Designing a minibinder against a Nocardioides YCII-related protein

The surface covered by the binder was mostly helical, with a little β-strand alongside, and it mixed charged side chains with exposed nonpolar ones. It belonged to a YCII-related domain-containing protein from Nocardioides, and the binder was a helical minibinder of 80 residues. All structures and outcomes here were computed, and none was tested by experiment.

Target sequence: MNFLLLLGGPDHHDRWDALSKDERDQAHADFIAFEKALVERGTRLAGDAVGRPETARTIHTDGTVTEGPFAESVEQLGGFILIDVPTIDDATELADLLPKRFATEIRPCLEVKLS

Starting binder: SALEILDQMLELLDPSVAFFLKSFSQFFQEEFKDIAPDLVQEVEEFKRRGGTDPEEAKRIIRRAKRILERERERERERER

Co-folded model of the target and the binder:
Amino acid sequence: MNFLLLLGGPDHHDRWDALSKDERDQAHADFIAFEKALVERGTRLAGDAVGRPETARTIHTDGTVTEGPFAESVEQLGGFILIDVPTIDDATELADLLPKRFATEIRPCLEVKLS
Amino acid sequence: SALEILDQMLELLDPSVAFFLKSFSQFFQEEFKDIAPDLVQEVEEFKRRGGTDPEEAKRIIRRAKRILERERERERERER
């Protein structure tokens, strides 16, 4: 079953940039620990860090294009991981290994077939 | 530490090690831009080619580790 993990939080990129070297090293170690646990239960299908909100473009439903993300939120998206694990409980346990400084949303995918 | 991160990356299974070399390219930029800019270029080239060869990824990480070990040895010599 596929789950989308959305990582971020308030002022995400500024807070990431303000980390000490030791804090950044711990965050990298936490991502590695996540991967080690994940491969015992499932598969990482995709993942990446994303740029600051102002680098986004949004094409609105009326066709207009603006700079910035489509959702206004105090929490900024910093990255995503798409995983395939048996249950939402598995996804939640794995996500708990990610750096504590991130808020992590765990969203089940509908796995719709595109034709 | 940076050395610990490199050791932990080398413990990953083959598909994971290539992915993490790509995903951690900022780590390599920050750690190596002044002491091994050719290594930083090698990581960026690995990403540009798709970044899928685990043996190439391991070679880059092992080289990075040797460079940091040499830098720590030089620091110990200066502190004497």

The binder's first two helices and their connecting loop faced the target. Each trial mutated the best binder so far, called the parent, and was compared with it.

Trial 1. The mutations were M9→Y, F24→W and F27→D. Binder M9 had grazed target I32, F24 had rested on target H28, F31 and I32, and F27 on target H28. The predicted direction of binding was sharply downward. The variant could not be placed reliably on the target. Crowding or the new charge may have contributed, but the effects could not be separated.

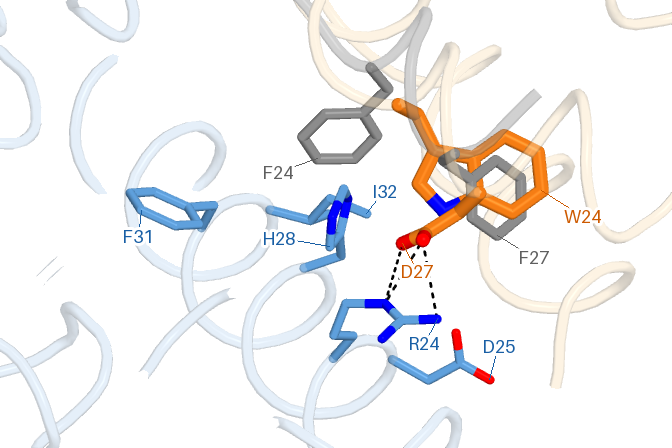
F24→W and F27→D near target H28, F31 and I32, with old side chains gray, new ones orange and target residues blue. Each close-up shows one of several predicted models, with close polar atoms joined by dashes; the discussion ignores those that don't recur across predictions.

Trial 2. F24→S alone removed the binder ring that lay against target H28, F31 and I32. The predicted effect was weaker binding. No dependable pose emerged. Serine is small and polar, so it presumably left this largely nonpolar patch uncovered.

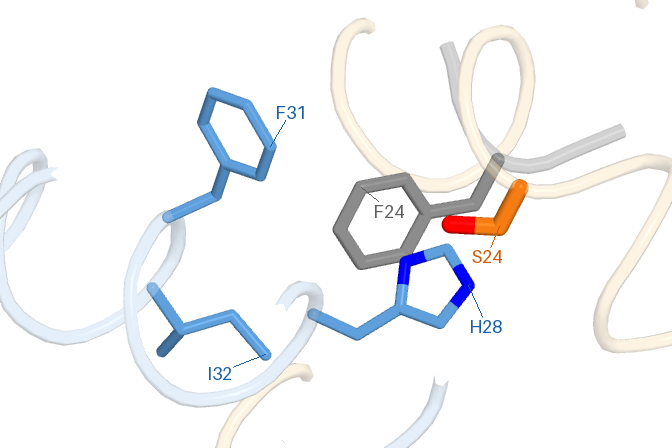
F24→S beside target H28, F31 and I32.

Trial 3. F19→L, F24→D and F27→L replaced binder rings that had met target R44 and G47, the H28/F31/I32 patch, and H28, respectively. The computed call was that binding fell steeply. The pose was uncertain. Burying a carboxylate is costly, which made D24 a suspect, though not the only one.

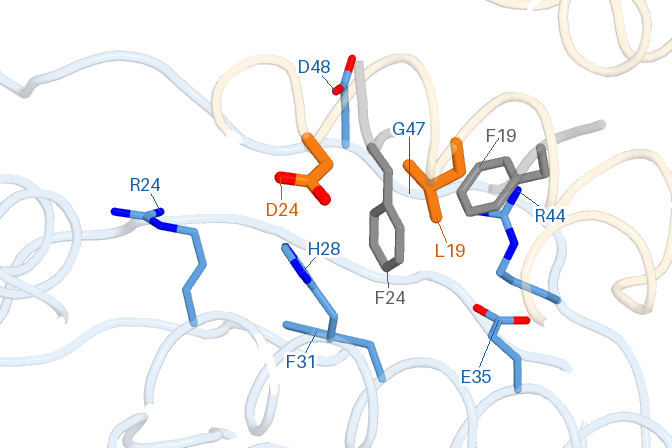
F19→L and F24→D near target H28, F31, R44 and G47.

Trial 4. E31→Y replaced a binder glutamate that formed a salt bridge with target K21 but sat near the like charge of target D25. With it introduced, binding was predicted to improve. The tyrosine lay against both residues and hydrogen-bonded to D25. Turning a repulsion into a hydrogen bond apparently outweighed losing the salt bridge. This variant became the parent.

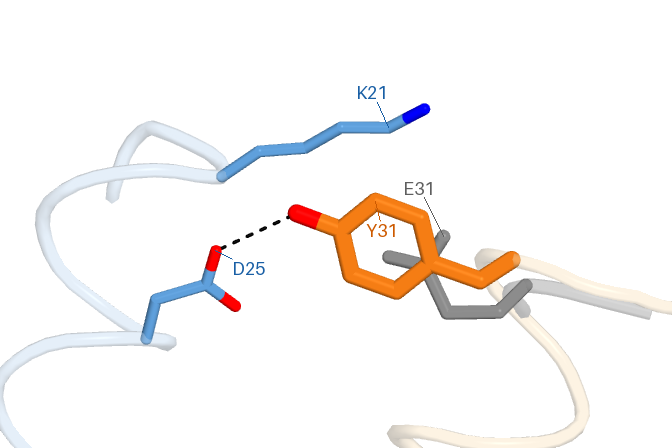
E31→Y beside target K21 and D25.

Trial 5. The mutations were E11→S, L12→Y and F24→L. Binder E11 had paired with target K36, L12 had touched target I32 and E35, and F24 had covered its patch around target F31. The binder was expected to bind far less tightly. Its position was unresolved, and the lost salt bridge could not be weighed against the altered packing.

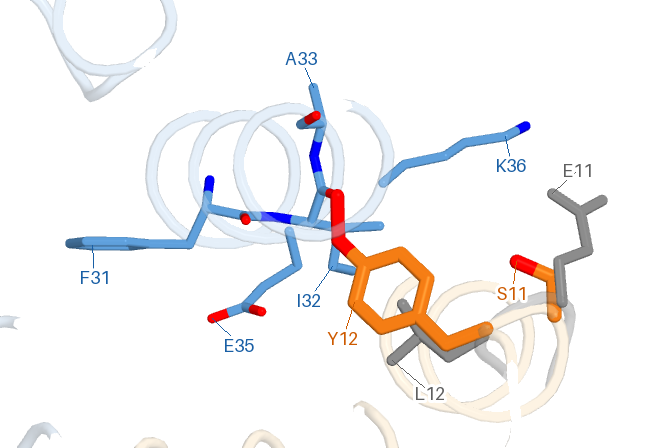
L12→Y and E11→S near target I32, E35 and K36.

Trial 6. I5→V, L13→F and F20→Y came together. Binder I5 had contacted target D25, H28 and A29, L13 target V39, and F20 target F31, I32 and E35. In the prediction, the variant seemed to bind less strongly than the parent. V5 lost A29, F13 found no lasting partner, and Y20 hydrogen-bonded to E35 but left F31 and I32. The backbone of binder A2 gained a hydrogen bond to target D25. The polar gains perhaps failed to repay the lost nonpolar contact.

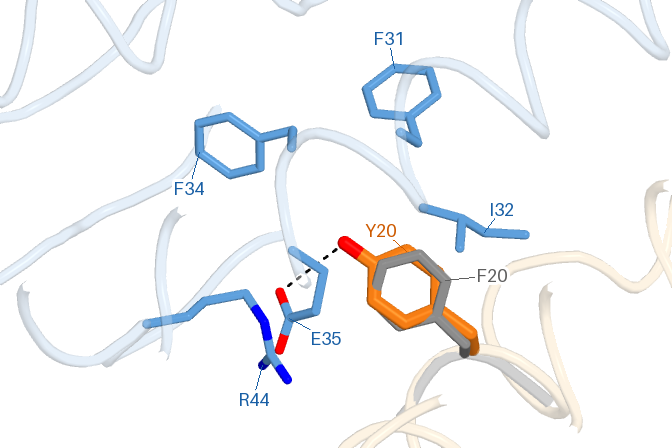
F20→Y near target F31, I32 and E35.

Trial 7. The mutations were I5→Q, F27→S and E30→V. Binder I5 had lain on target D25, H28 and A29, and F27 on H28, while E30 had touched target K21 and paired with target R24. Predicted binding moved strongly downward. No trustworthy complex formed, possibly because nonpolar packing and a salt bridge went at once.

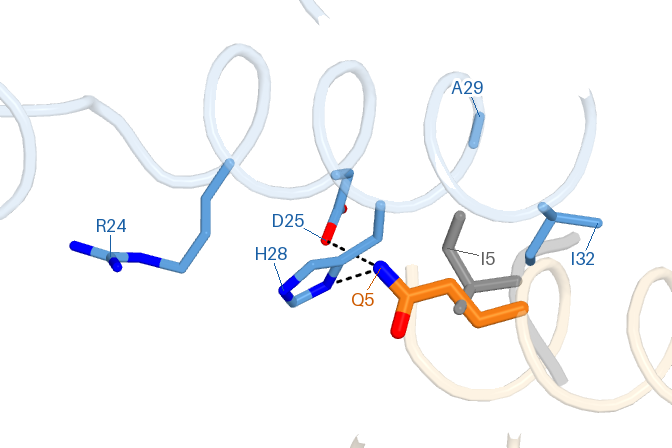
I5→Q near target D25, H28 and A29.

Trial 8. E11→Q, F20→Y and E30→F changed the binder's salt-bridge partners for target K36 and R24, and its ring against target F31, I32 and E35. The modelled effect was much weaker binding. The pose was unreliable. Losing the charge pairs was a plausible cause, but Y20, also present in trial 6, could have shared the blame.

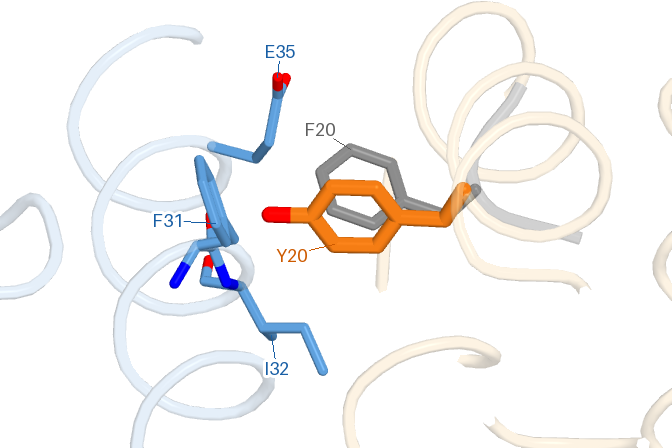
F20→Y beside target F31, I32 and E35.

Trial 9. F20→M alone replaced the binder ring touching target F31, I32 and E35. The computed call was that binding stayed roughly flat. M20 kept only E35, while binder L12 gained target K36 and binder L13 lost target V39. A flexible nonpolar chain apparently served about as well as the ring. The parent was retained.

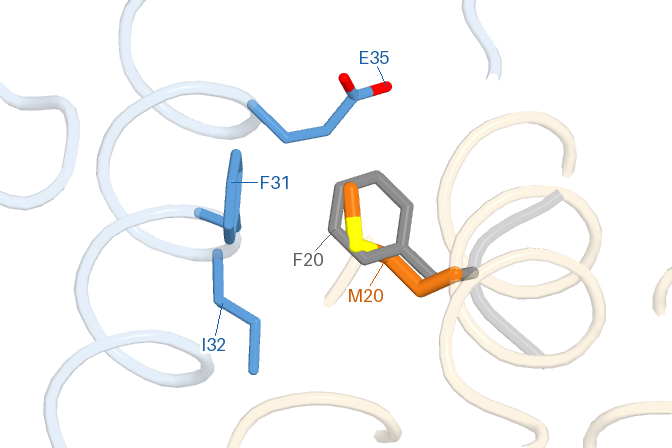
F20→M beside target F31, I32 and E35.

Trial 10. F20→M, at the same site, was combined with F27→Y and E30→I. Binder F27 had touched target H28, and E30 target K21 and R24. With these introduced, binding was predicted to improve. Y27 spread across target R24, D25 and H28 and hydrogen-bonded to D25, I30 leaned on R24, and M20 touched target E35. Binder L12 shifted from target E35 to K36, L13 lost target V39, and Y31 lost its packing against D25. Since M20 alone was neutral, the gain probably came from Y27, I30 or both. All three mutations entered the parent.

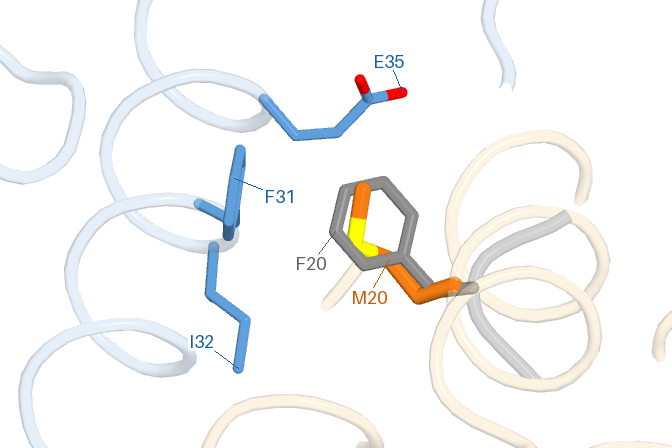
F20→M near target F31, I32 and E35.

Trial 11. The mutations were V17→A, F19→K and Y27→F. Binder V17 had no regular partner, F19 had rested on target R44 and G47, and Y27 had spanned target R24, D25 and H28. The binder was expected to bind much less tightly. It could not be positioned with confidence. Lysine may have been repelled by R44, and phenylalanine lacked the hydroxyl for bonding to D25.

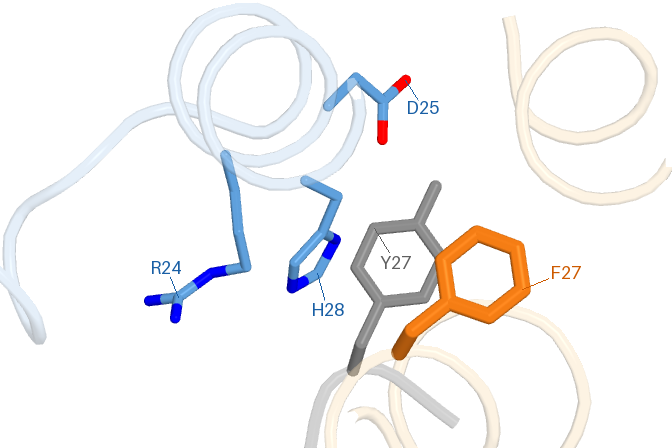
Y27→F beside target R24, D25 and H28.

Trial 12. P15→N, F24→I and I30→Y altered binder residues that had, respectively, brushed target R44, covered target H28, F31 and I32, and touched target R24. The modelled variant seemed to bind far less strongly than the parent. N15 stayed marginal, I24 reached only H28, and Y30 had no stable contact. Binder M20 gained target F31, but Y27 lost packing against target D25 and binder Q26 lost a hydrogen bond to target W16. Poorer coverage of the nonpolar patch was one likely contributor.

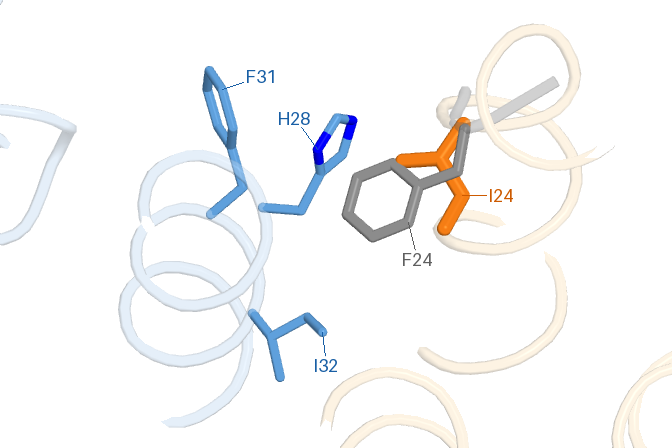
F24→I beside target H28, F31 and I32.

Trial 13. The mutations were A2→H, S16→R and F19→N. Binder A2 had skimmed target D25, S16 had hydrogen-bonded to target E35, and F19 had met target R44 and G47. The predicted direction was steeply downward. No reliable arrangement emerged. Arginine could pair with E35 in principle, but may have been too long for a serine's place, and the ring at 19 was gone too.

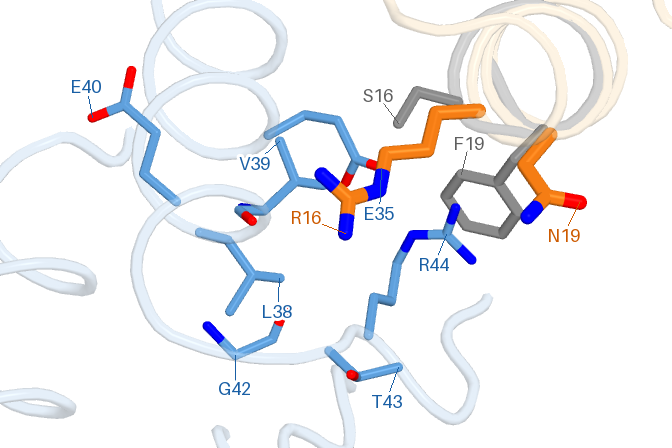
S16→R and F19→N, overlaid on the parent's pose, near target E35, V39 and R44.

Trial 14. E42→K reversed a charge on the binder's third helix, at a position with no consistent target contact. The predicted effect was that binding became neither stronger nor weaker. K42 also found no partner, which presumably explained the indifference. The parent stood.

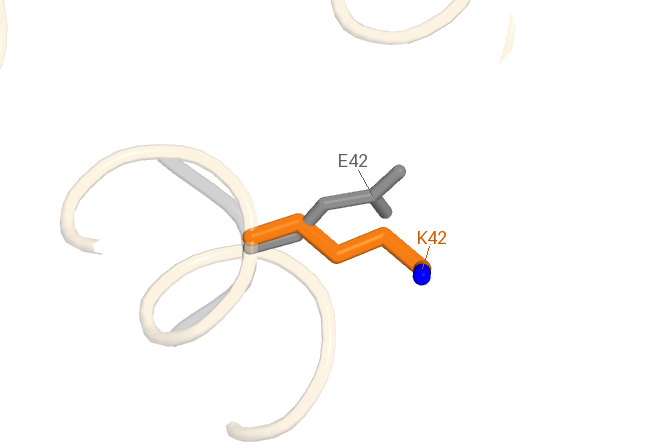
E42→K, with no target residue near enough to draw.

Trial 15. I5→E, Q8→V and F19→S changed binder residues lying against target D25, H28 and A29, target I32, and target R44 and G47, respectively. The computed call was a large drop in binding. The pose was indeterminate. Glutamate may have been repelled by D25, and serine offered little surface to R44.

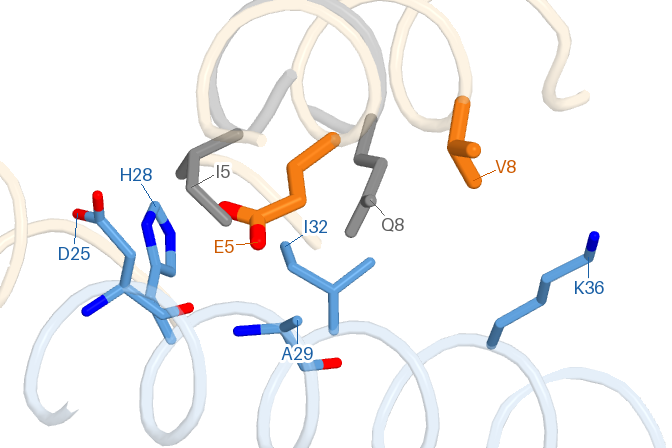
I5→E and Q8→V near target D25, H28, A29 and I32.

Trial 16. I5→R alone replaced the binder isoleucine against target D25, H28 and A29. With it introduced, binding was predicted to weaken greatly. No credible pose remained. Although D25 offered an opposite charge, the site appeared to suit a compact nonpolar side chain better than a long charged one.

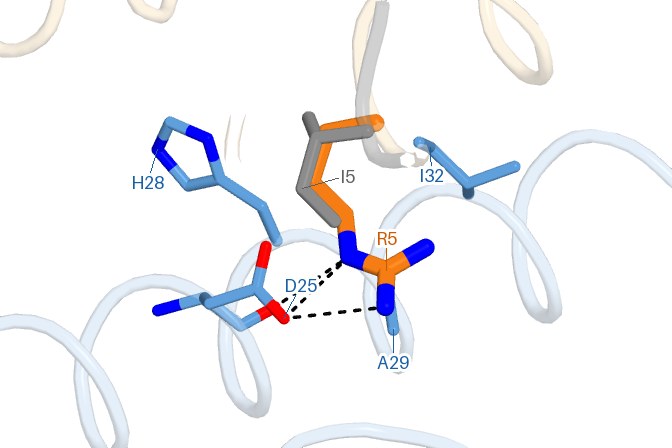
I5→R beside target D25, H28 and A29.

Trial 17. The mutations were S1→K, I5→K and Y27→T. The backbone of binder S1 and the side chain of Y27 had hydrogen-bonded to target D25, and I5 had lain against D25 and target H28 and A29. The binder was expected to bind far less tightly. Its placement was uncertain. K5 probably repeated the arginine's problem, while threonine lacked tyrosine's reach.

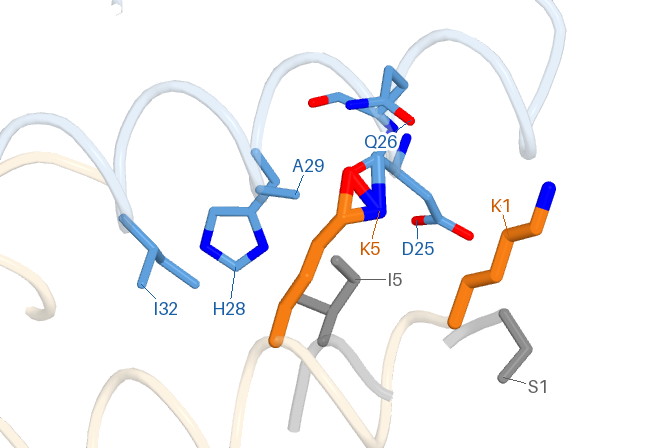
I5→K and S1→K near target D25, H28 and A29.

Trial 18. I5→V, L13→S and S25→A came together. Binder I5 had touched target D25, H28 and A29, L13 had only grazed target V39, and S25 had no steady partner. In the prediction, the variant seemed to bind more strongly than the parent. V5 kept only D25, S13 and A25 made no lasting contact, and binder L12 regained target E35. These contacts did not explain the gain well, though alanine may have steadied the second helix. All three mutations were carried forward.

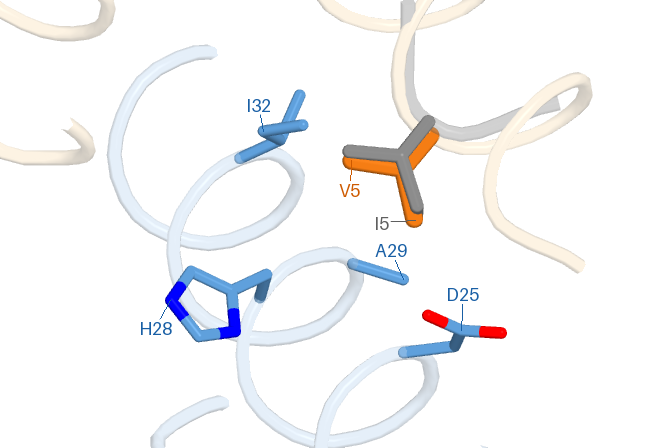
I5→V beside target D25, H28 and A29.

Trial 19. The mutations were V5→W, F19→Y and Q26→Y. Binder V5 had touched target D25, F19 target R44 and G47, and Q26, faintly, target W16. Predicted binding went sharply downward. W5 hydrogen-bonded to D25 and reached target H28, A29 and I32, Y19 traded G47 for target E35, and Y26 had no stable partner. Binder M20 gained target F31 and I32, and Y27 gained W16 but lost its hydrogen bond and packing with D25. The added bulk may have pulled Y27 away, at a cost the new contacts did not repay.

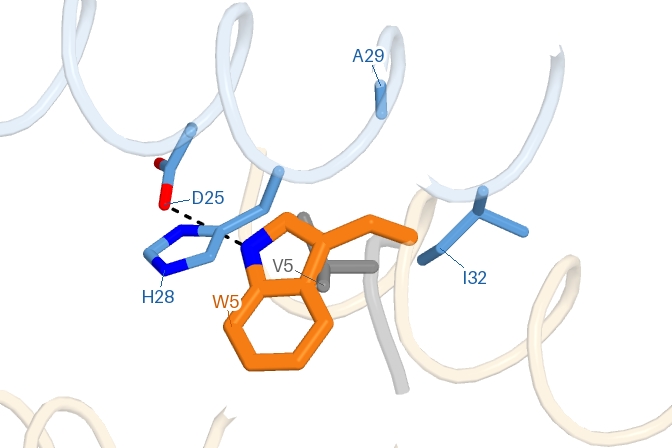
V5→W beside target D25, H28, A29 and I32.

The best design was that of trial 18, carrying I5→V, L13→S, F20→M, S25→A, F27→Y, E30→I and E31→Y. It was predicted to bind far better than the starting binder, with a confidently modelled interface.

Final binder: SALEVLDQMLELSDPSVAFMLKSFAQYFQIYFKDIAPDLVQEVEEFKRRGGTDPEEAKRIIRRAKRILERERERERERER

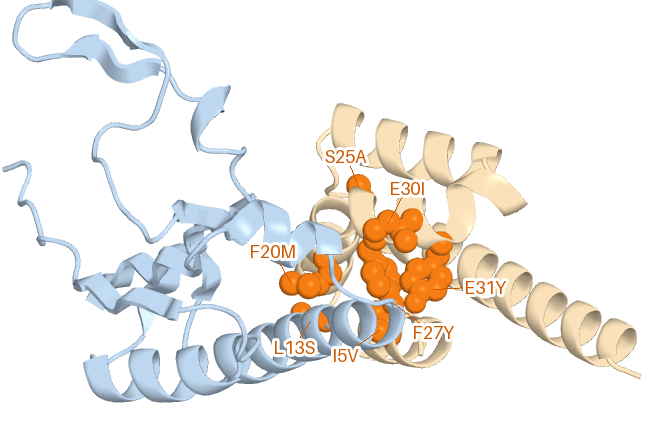
The final complex, with the target pale blue, the binder pale orange and side chains that differ from the start as orange spheres.

The predictions favored phenylalanine at binder position 24, covering target H28, F31 and I32. Around target K21, R24 and D25, they favored uncharged residues: tyrosines at 27 and 31 that hydrogen-bonded to D25, with isoleucine at 30 against R24. Only Y31 among these was shown to help by itself. Position 5 suited a compact nonpolar residue, isoleucine or valine, and position 20 accepted phenylalanine or methionine.

The favored designs also kept binder F19 against target R44 and G47, S16 bonded to target E35, E11 paired with target K36, and Q8 and L12 against target I32. These were only mutated in combination, so their individual importance stayed uncertain. The predictions argued against long, charged or bulky residues at position 5, an acid at 31 beside target D25, and replacing F24. Neither an opposite charge nearby nor a broader set of contacts guaranteed better predicted binding.